Q: What is the target?

A: It is human BolA-like protein 2.

Q: Here are the sequences, numbered sequentially along each chain.

Target: MELSAEYLREKLQRDLEAEHVEVEDTTLNRCSCSFRVLVVSAKFEGKPLLQRHRLVNACLAEELPHIHAFEQKTLTPDQWARERQK

Starting antibody Fv: VH: EVQLVQSGAEVKKPGESLKISCKGSGYSFTDSVMGWVRQMPGKGLEWMGDILVKELSAYYSEKFKVQVTISADKSISTAYLQWSSLKASDTAMYYCARDPGSYGFYYDYWGQGTLVTVSS VL: DIVMTQTPLSLSVTPGQPASISCRSSQSLQLSDTISLLHWYLQKPGQSPQLLIYEASKRFEGVPDRFSGSGSGTDFTLKISRVEAEDVGVYYCMQMNVDSTTFGQGTKVEIK

Predicted complex (target, then binder):
């Protein structure tokens, strides 16, 4: 399995039915595979932040052990709309 | 070496407030999740809730969500479990437990426990 | 809510003999075909719980290889190939998912 930003983006978009997904490869060398993700999904509505992060972690459970550093931001569609007006 | 050191035993009366602590060391406290687990005398383990330390975001068991507050202070690597008004039924051993790595779904290391006794 | 049921609730074992503990959940604990969110803990007398097995079959660092876990879906088993005196205590299965964390009732293992 090859861990790429596009692979992660497609998986997150599919499995979380996300309205929007951004994946940034933050790796400076191949031995330290690292990513930052933004996921916008209606599945996050009504959920505390920890629960939203656990949804992402569950989606990527097989990939995360091979990722050195992983940062995530999980937004509802309403939160995303407000963030874009800034 | 990962260590979770909890505050000492407490003897309280009904109606009093209490805040117990769990200090983590030997790992990135801010990048972890800390859980709290209750064990009533002679009984099994009950999950109370967890806190995502980086965001200070707590998530509670329905049973406990109005009874306790879970918080943390990143600057001293310490998580807290807090009651505003203790009841005799709160008498129990309380454990903190670390969810390992950034994204695990289990507790790997546990504190030594804090015995809380609430009696009139 | 997920219910976790352990059997037996108590087990008396001759030293050197095998022991087997069952954990059944009311819902599937599969996160994927290969990942089960089912974990096993041991609480020795007077001590805090310690992790033995995570994700059904993965042995935690420092845990002797006489401990093994198996199962998937709703049925899981912890096995101790040869029970030693230091293995006495209460064994708990635990599930943790996005919504909740639930422990089984515990299985007390003692030496007879």
């Amino acid at each position: 399995m090859e861990l790429s930003a596009e692979y992660l983006r497609e998986k997150l978009q599919r499995d979380l039915e996300a309205e929007h997904v951004e994946v940034e490869d933050t790796t400076l060398n191949r031995c330290s595979c690292s990513f930052r993700v933004l996921v916008v999904s209606a599945k996050f509505e009504g959920k505390p932040l920890l629960q939203r992060h656990r949804l992402v972690n569950a989606c990527l459970a097989e990939e995360l052990p091979h990722i050195h550093a992983f940062e995530q931001k999980t937004l509802t569609p309403d939160q995303w709309a407000r963030e874009r007006q800034k | 070496e990962v260590q979770l050191v909890q505050s000492g035993a407490e003897v309280k009366k009904p109606g009093e407030s209490l805040k117990i602590s769990c200090k983590g060391s030997g790992y990135s406290f801010t990048d972890s999740v800390m859980g709290w687990v209750r064990q009533m005398p002679g009984k099994g383990l009950e999950w109370m809730g967890d806190i995502l330390v980086k965001e200070l975001s707590a998530y509670y068991s329905e049973k406990f969500k109005v009874q306790v507050t879970i918080s943390a202070d990143k600057s001293i690597s310490t998580a807290y479990l807090q009651w505003s008004s203790l009841k005799a039924s709160d008498t129990a051993m309380y454990y903190c437990a670390r969810d390992p790595g950034s994204y695990g779904f289990y507790y790997d290391y546990w504190g030594q426990g804090t015995l809380v006794t609430v009696s009139s | 809510d997920i219910v976790m049921t352990q059997t037996p609730l108590s087990l008396s074992v001759t030293p050197g003999q095998p022991a087997s503990i069952s954990c059944r959940s009311s819902q599937s604990l599969q996160l994927s075909d290969t990942i089960s969110l089912l974990h096993w803990y041991l609480q020795k007398p007077g001590q805090s719980p310690q992790l033995l097995i995570y994700e059904a079959s993965k042995r935690f660092e420092g845990v002797p290889d006489r401990f093994s876990g198996s199962g998937s879906g709703t049925d899981f088993t912890l096995k101790i190939s040869r029970v030693e005196a230091e293995d006495v205590g209460v064994y708990y299965c635990m599930q943790m998912n996005v919504d909740s964390t639930t422990f089984g009732q515990g299985t007390k293992v003692e030496i007879k």

Where is the site?

A: It is a mostly helical surface of the target, with a hydrophobic patch at P48, L49 and L50, a more polar middle around Q51, R54 and N57, and A61, E62 and L64 further along. Every structure and binding outcome here is a computer prediction, with no measurement behind it.

Q: What happens with VH S102P and VL D33K?

A: Predicted binding is essentially unchanged. VH S102 only grazes target N57, whereas proline rests against target L64, and VH Y103 gains hydrogen bonds to the target backbone. VL position 33 has no steady contact either way, and VL I35 loses target E62. The new contacts bring no net benefit, so the starting design remains the current lead.

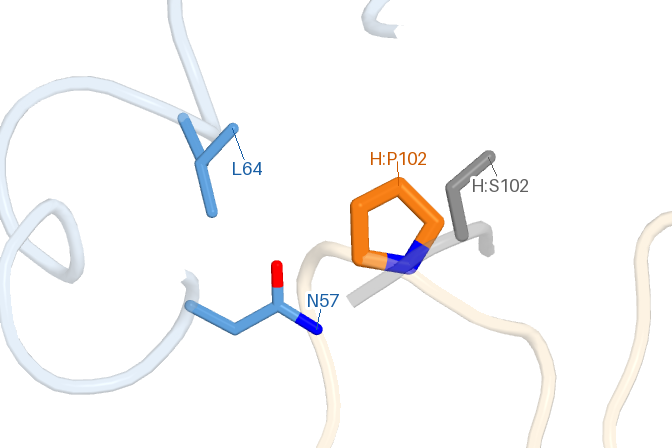
VH S102P near target N57 and L64, with the old side chain gray, the new one orange and target residues blue. Dashes in these pictures mark polar contacts in a single prediction; the text counts only contacts that most of the models share.

Q: And VL D33K alone?

A: It also leaves predicted binding about level and is not kept. A positive charge might seem to suit target E62, but the lysine only brushes it, which suggests that this position is too peripheral to matter much.

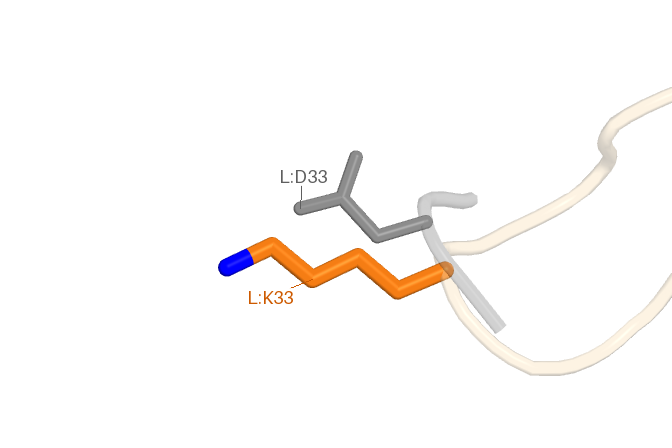
VL D33K, with no target residue close enough to be drawn.

Q: What about VH A58V with VL D99Y?

A: This design is a far poorer predicted binder and is dropped. In the current lead, VH A58 lightly touches target P48, and VL D99 hydrogen-bonds to target Q51. Afterwards, the antibody cannot be placed reliably. Added bulk or loss of that bond could be responsible, but the substitutions cannot be separated.

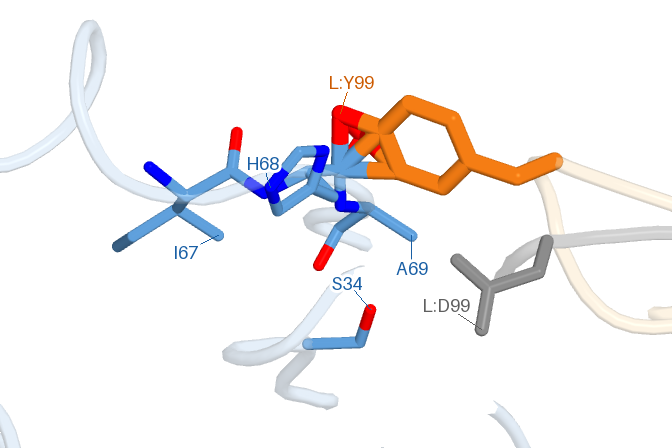
VL D99Y, with the earlier binder overlaid on the new pose, near target S34, I67, H68 and A69.

Q: What does VH F105W do?

A: It is predicted to improve binding, and this design becomes the current lead. Both side chains at this CDR-H3 position lie against target R54, N57 and A58. Since the partners are the same, the larger tryptophan ring probably covers that stretch of helix more fully.

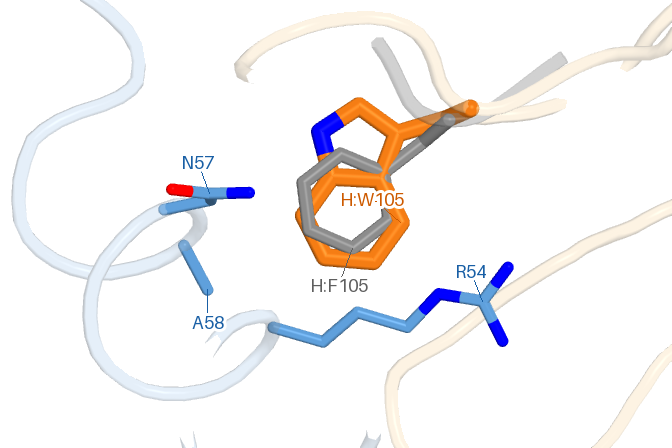
VH F105W beside target R54, N57 and A58.

Q: How do VH D99L and VL T34N fare on that lead?

A: Together they give a better predicted binder, and both are carried forward. VH D99 forms a salt bridge with target R54, which leucine only grazes. In CDR-L1, a hydrogen bond to target E62 likewise fades to a light touch. VH Y103 gains target N57 and loses P65, but the contacts do not readily explain the gain. Possibly VH D50, which also pairs with target R54, makes a second acid unnecessary.

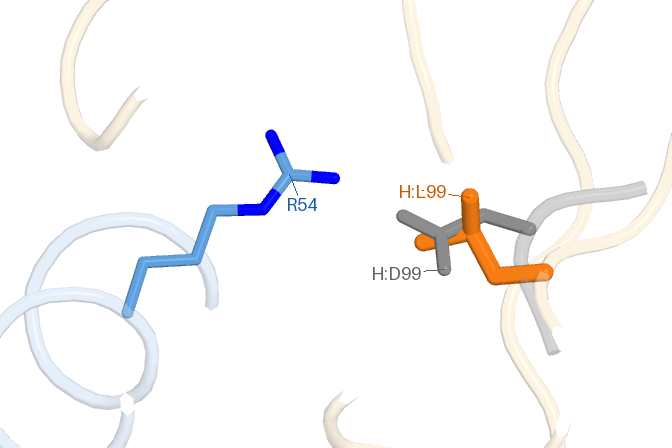
VH D99L beside target R54.

Q: What about VH Y103L with VL V98M and D99S?

A: These are predicted to impair binding severely, so the current lead stands. There, VH Y103 lies against target N57 and L64, VL V98 meets target R54 and L55, and VL D99 bonds to target Q51. The altered design has no dependable pose, and no single substitution can be blamed.

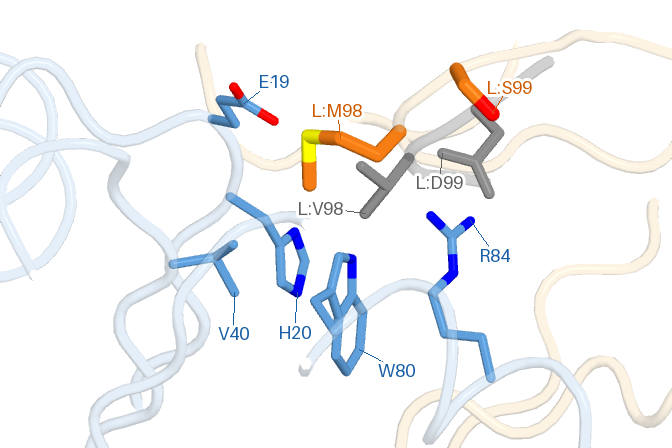
VL V98M and D99S, with the earlier binder overlaid on the new pose, near target E19, H20, V40, W80 and R84.

Q: And VL S100E?

A: It makes a much poorer predicted binder and is discarded. This serine has no steady target contact, yet with glutamate the antibody's placement becomes uncertain. Direct contacts offer no explanation. A longer, charged side chain may disturb CDR-L3, which presents VL V98 and D99 to the target.

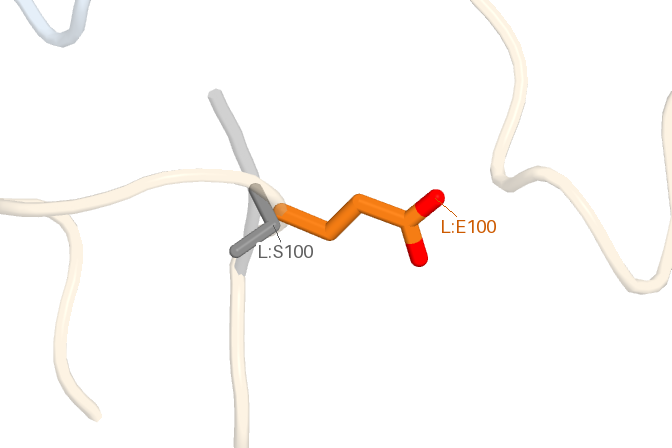
VL S100E, with the earlier binder overlaid on the new pose and no target residue close enough to be drawn.

Q: What comes of reverting two positions, with VH W105F and VL N34T?

A: The pair is predicted to impair binding, so neither is kept. Phenylalanine still meets target R54, N57 and A58, and either residue at VL 34 just skims target E62. Nearby, VL S32 loses its hydrogen bond to target E62, and VL L31 loses target A61. This fits a preference for tryptophan, although the VL substitution may contribute.

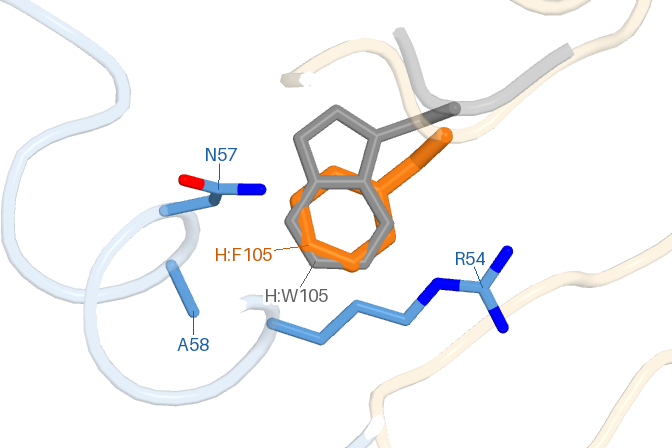
VH W105F beside target R54, N57 and A58.

Q: How about VH V33L, E55L and Y59I?

A: This design is a better predicted binder and becomes the current lead. VH 33, in CDR-H1, stays against target L50, while VH 55, in CDR-H2, stays against target L49. Isoleucine at VH 59 keeps target P48 and L50 but gives up tyrosine's contact and hydrogen bond with Q51. VH S57 gains hydrogen bonds to the backbone of target L49 and L50. Together, the aliphatic side chains may seat the loops better on this hydrophobic patch.

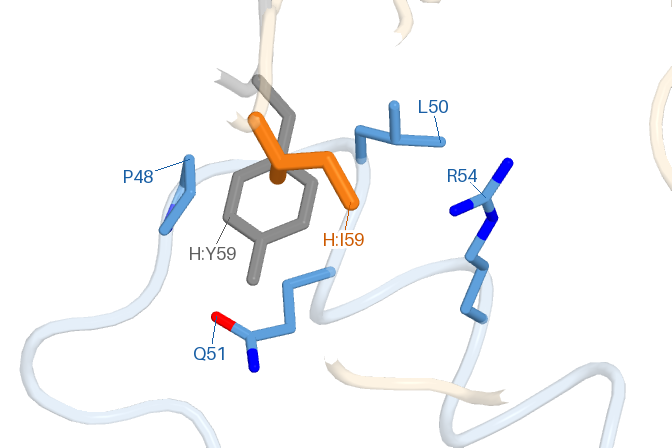
VH Y59I among target P48, L50, Q51 and R54.

Q: What if VH I59Y restores the tyrosine alone?

A: That probably impairs predicted binding, though with some doubt, and isoleucine stays. Tyrosine recovers its hydrogen bond to target Q51, while VL N34 loses one that it makes to target E62 in the current lead. Fit against target P48 and L50 may matter more here than the extra polar contact.

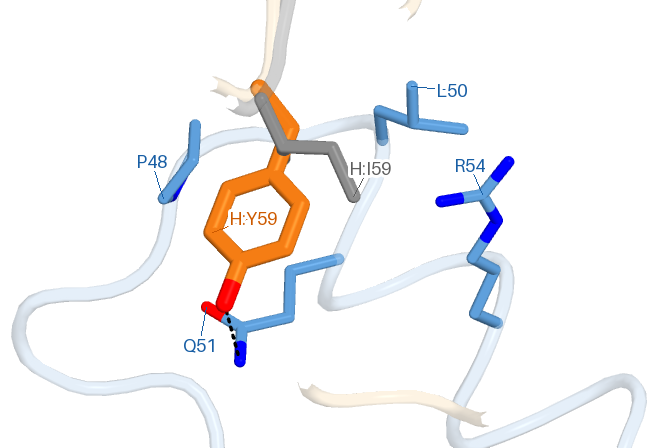
VH I59Y among target P48, L50, Q51 and R54.

Q: And VH L55E alone?

A: Predicted binding hardly moves, and the current lead keeps leucine. Both side chains contact target L49, glutamate presumably through its methylene groups. Leucine here therefore seems to supply little of the earlier gain.

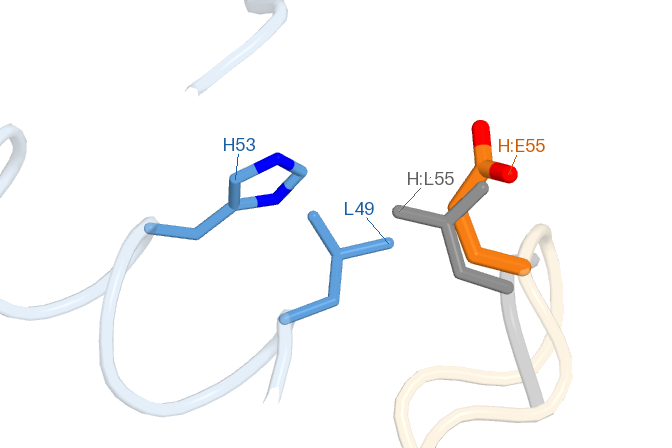
VH L55E near target L49 and H53.

Q: What about combining VH L55E, I59Y and W105F?

A: The result is a poorer predicted binder, which is set aside. Each position keeps its partners, and tyrosine again bonds to target Q51, but VH S57 loses its bonds to the backbone of target L49 and L50. The single substitutions point to VH 59 and 105 as likelier causes than VH 55.

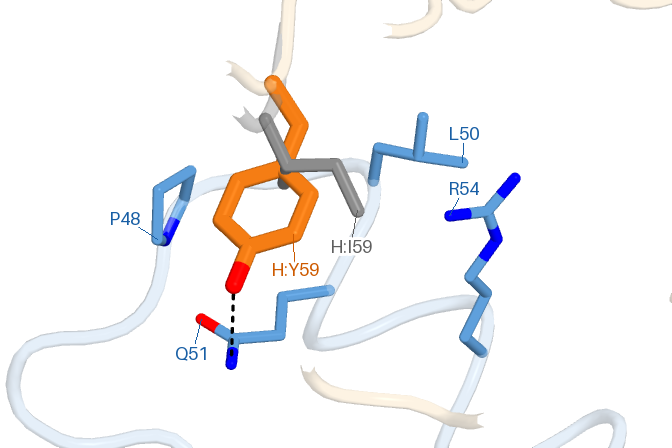
VH I59Y with target P48, L50, Q51 and R54.

Q: What do VH S57T and Y103F do?

A: They are predicted to impair binding and are not adopted. Threonine touches target L49 and L50 but keeps only the backbone bond to L50, and VH L52 loses target H53. Phenylalanine retains tyrosine's contacts with target N57 and L64. Either the added methyl or the missing hydroxyl could account for the decline.

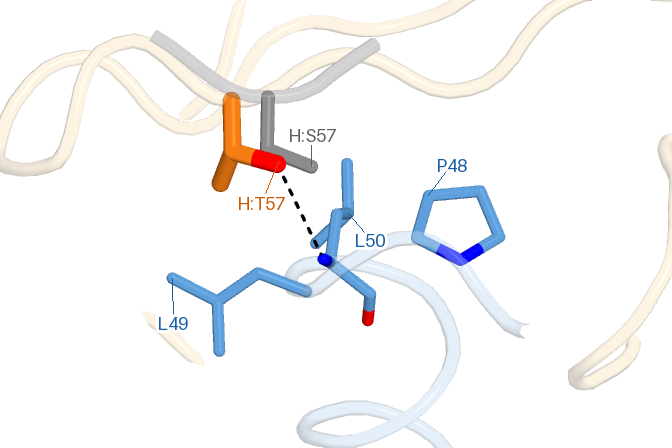
VH S57T beside target P48, L49 and L50.

Q: And VH W105F with VL N34T, now on this lead?

A: Again the design is a poorer predicted binder, and the current lead holds. Both rings meet target R54, N57 and A58, and both VL residues hydrogen-bond to target E62. With those partners unchanged, ring size is a plausible reason, as VH F105W alone suggests.

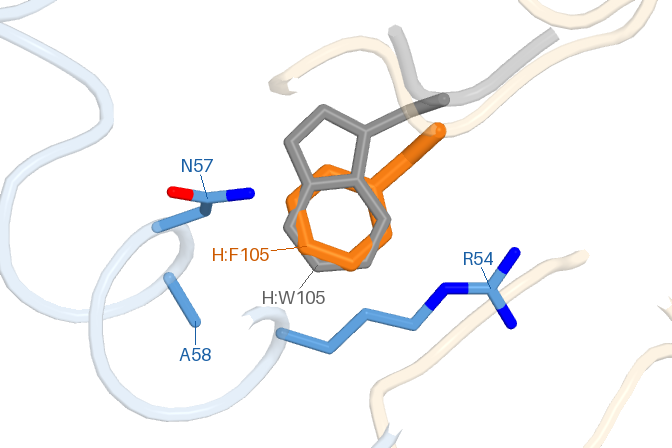
VH W105F with target R54, N57 and A58.

Q: Which design is best overall?

A: It carries VH V33L, E55L, Y59I, D99L and F105W, plus VL T34N. It is a far better predicted binder than the start, with a confidently modelled interface.

Its sequence is: VH: EVQLVQSGAEVKKPGESLKISCKGSGYSFTDSLMGWVRQMPGKGLEWMGDILVKLLSAIYSEKFKVQVTISADKSISTAYLQWSSLKASDTAMYYCARLPGSYGWYYDYWGQGTLVTVSS VL: DIVMTQTPLSLSVTPGQPASISCRSSQSLQLSDNISLLHWYLQKPGQSPQLLIYEASKRFEGVPDRFSGSGSGTDFTLKISRVEAEDVGVYYCMQMNVDSTTFGQGTKVEIK

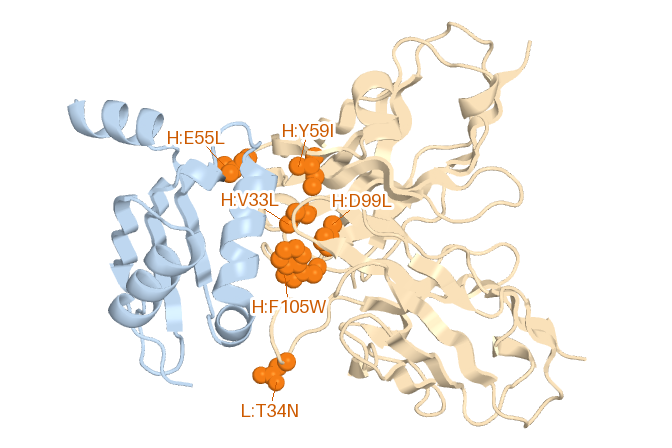
The whole final complex, with the target pale blue, the binder pale orange and side chains that differ from the start as orange spheres.

Q: What does this target want from a binder?

A: The predictions favor aliphatic side chains at VH 33, 52 and 59 around target P48 and L50, with serine at VH 57 bonding to the backbone. VH 55 accepts leucine or glutamate. The clearest single preference is tryptophan at VH 105, across target R54, N57 and A58. VH D50 pairs with target R54, and VH 99 need not be acidic. VH Y103 covers target N57 and L64, while polar VL S32 and N34 bond to target E62.

They also favor leaving CDR-L3 alone, with VL V98 against target R54 and L55 and VL D99 bonded to target Q51. They argue against glutamate at VL 100, phenylalanine at VH 105, the pairing of VH S57T with Y103F, and probably tyrosine at VH 59, despite the hydrogen bond it offers.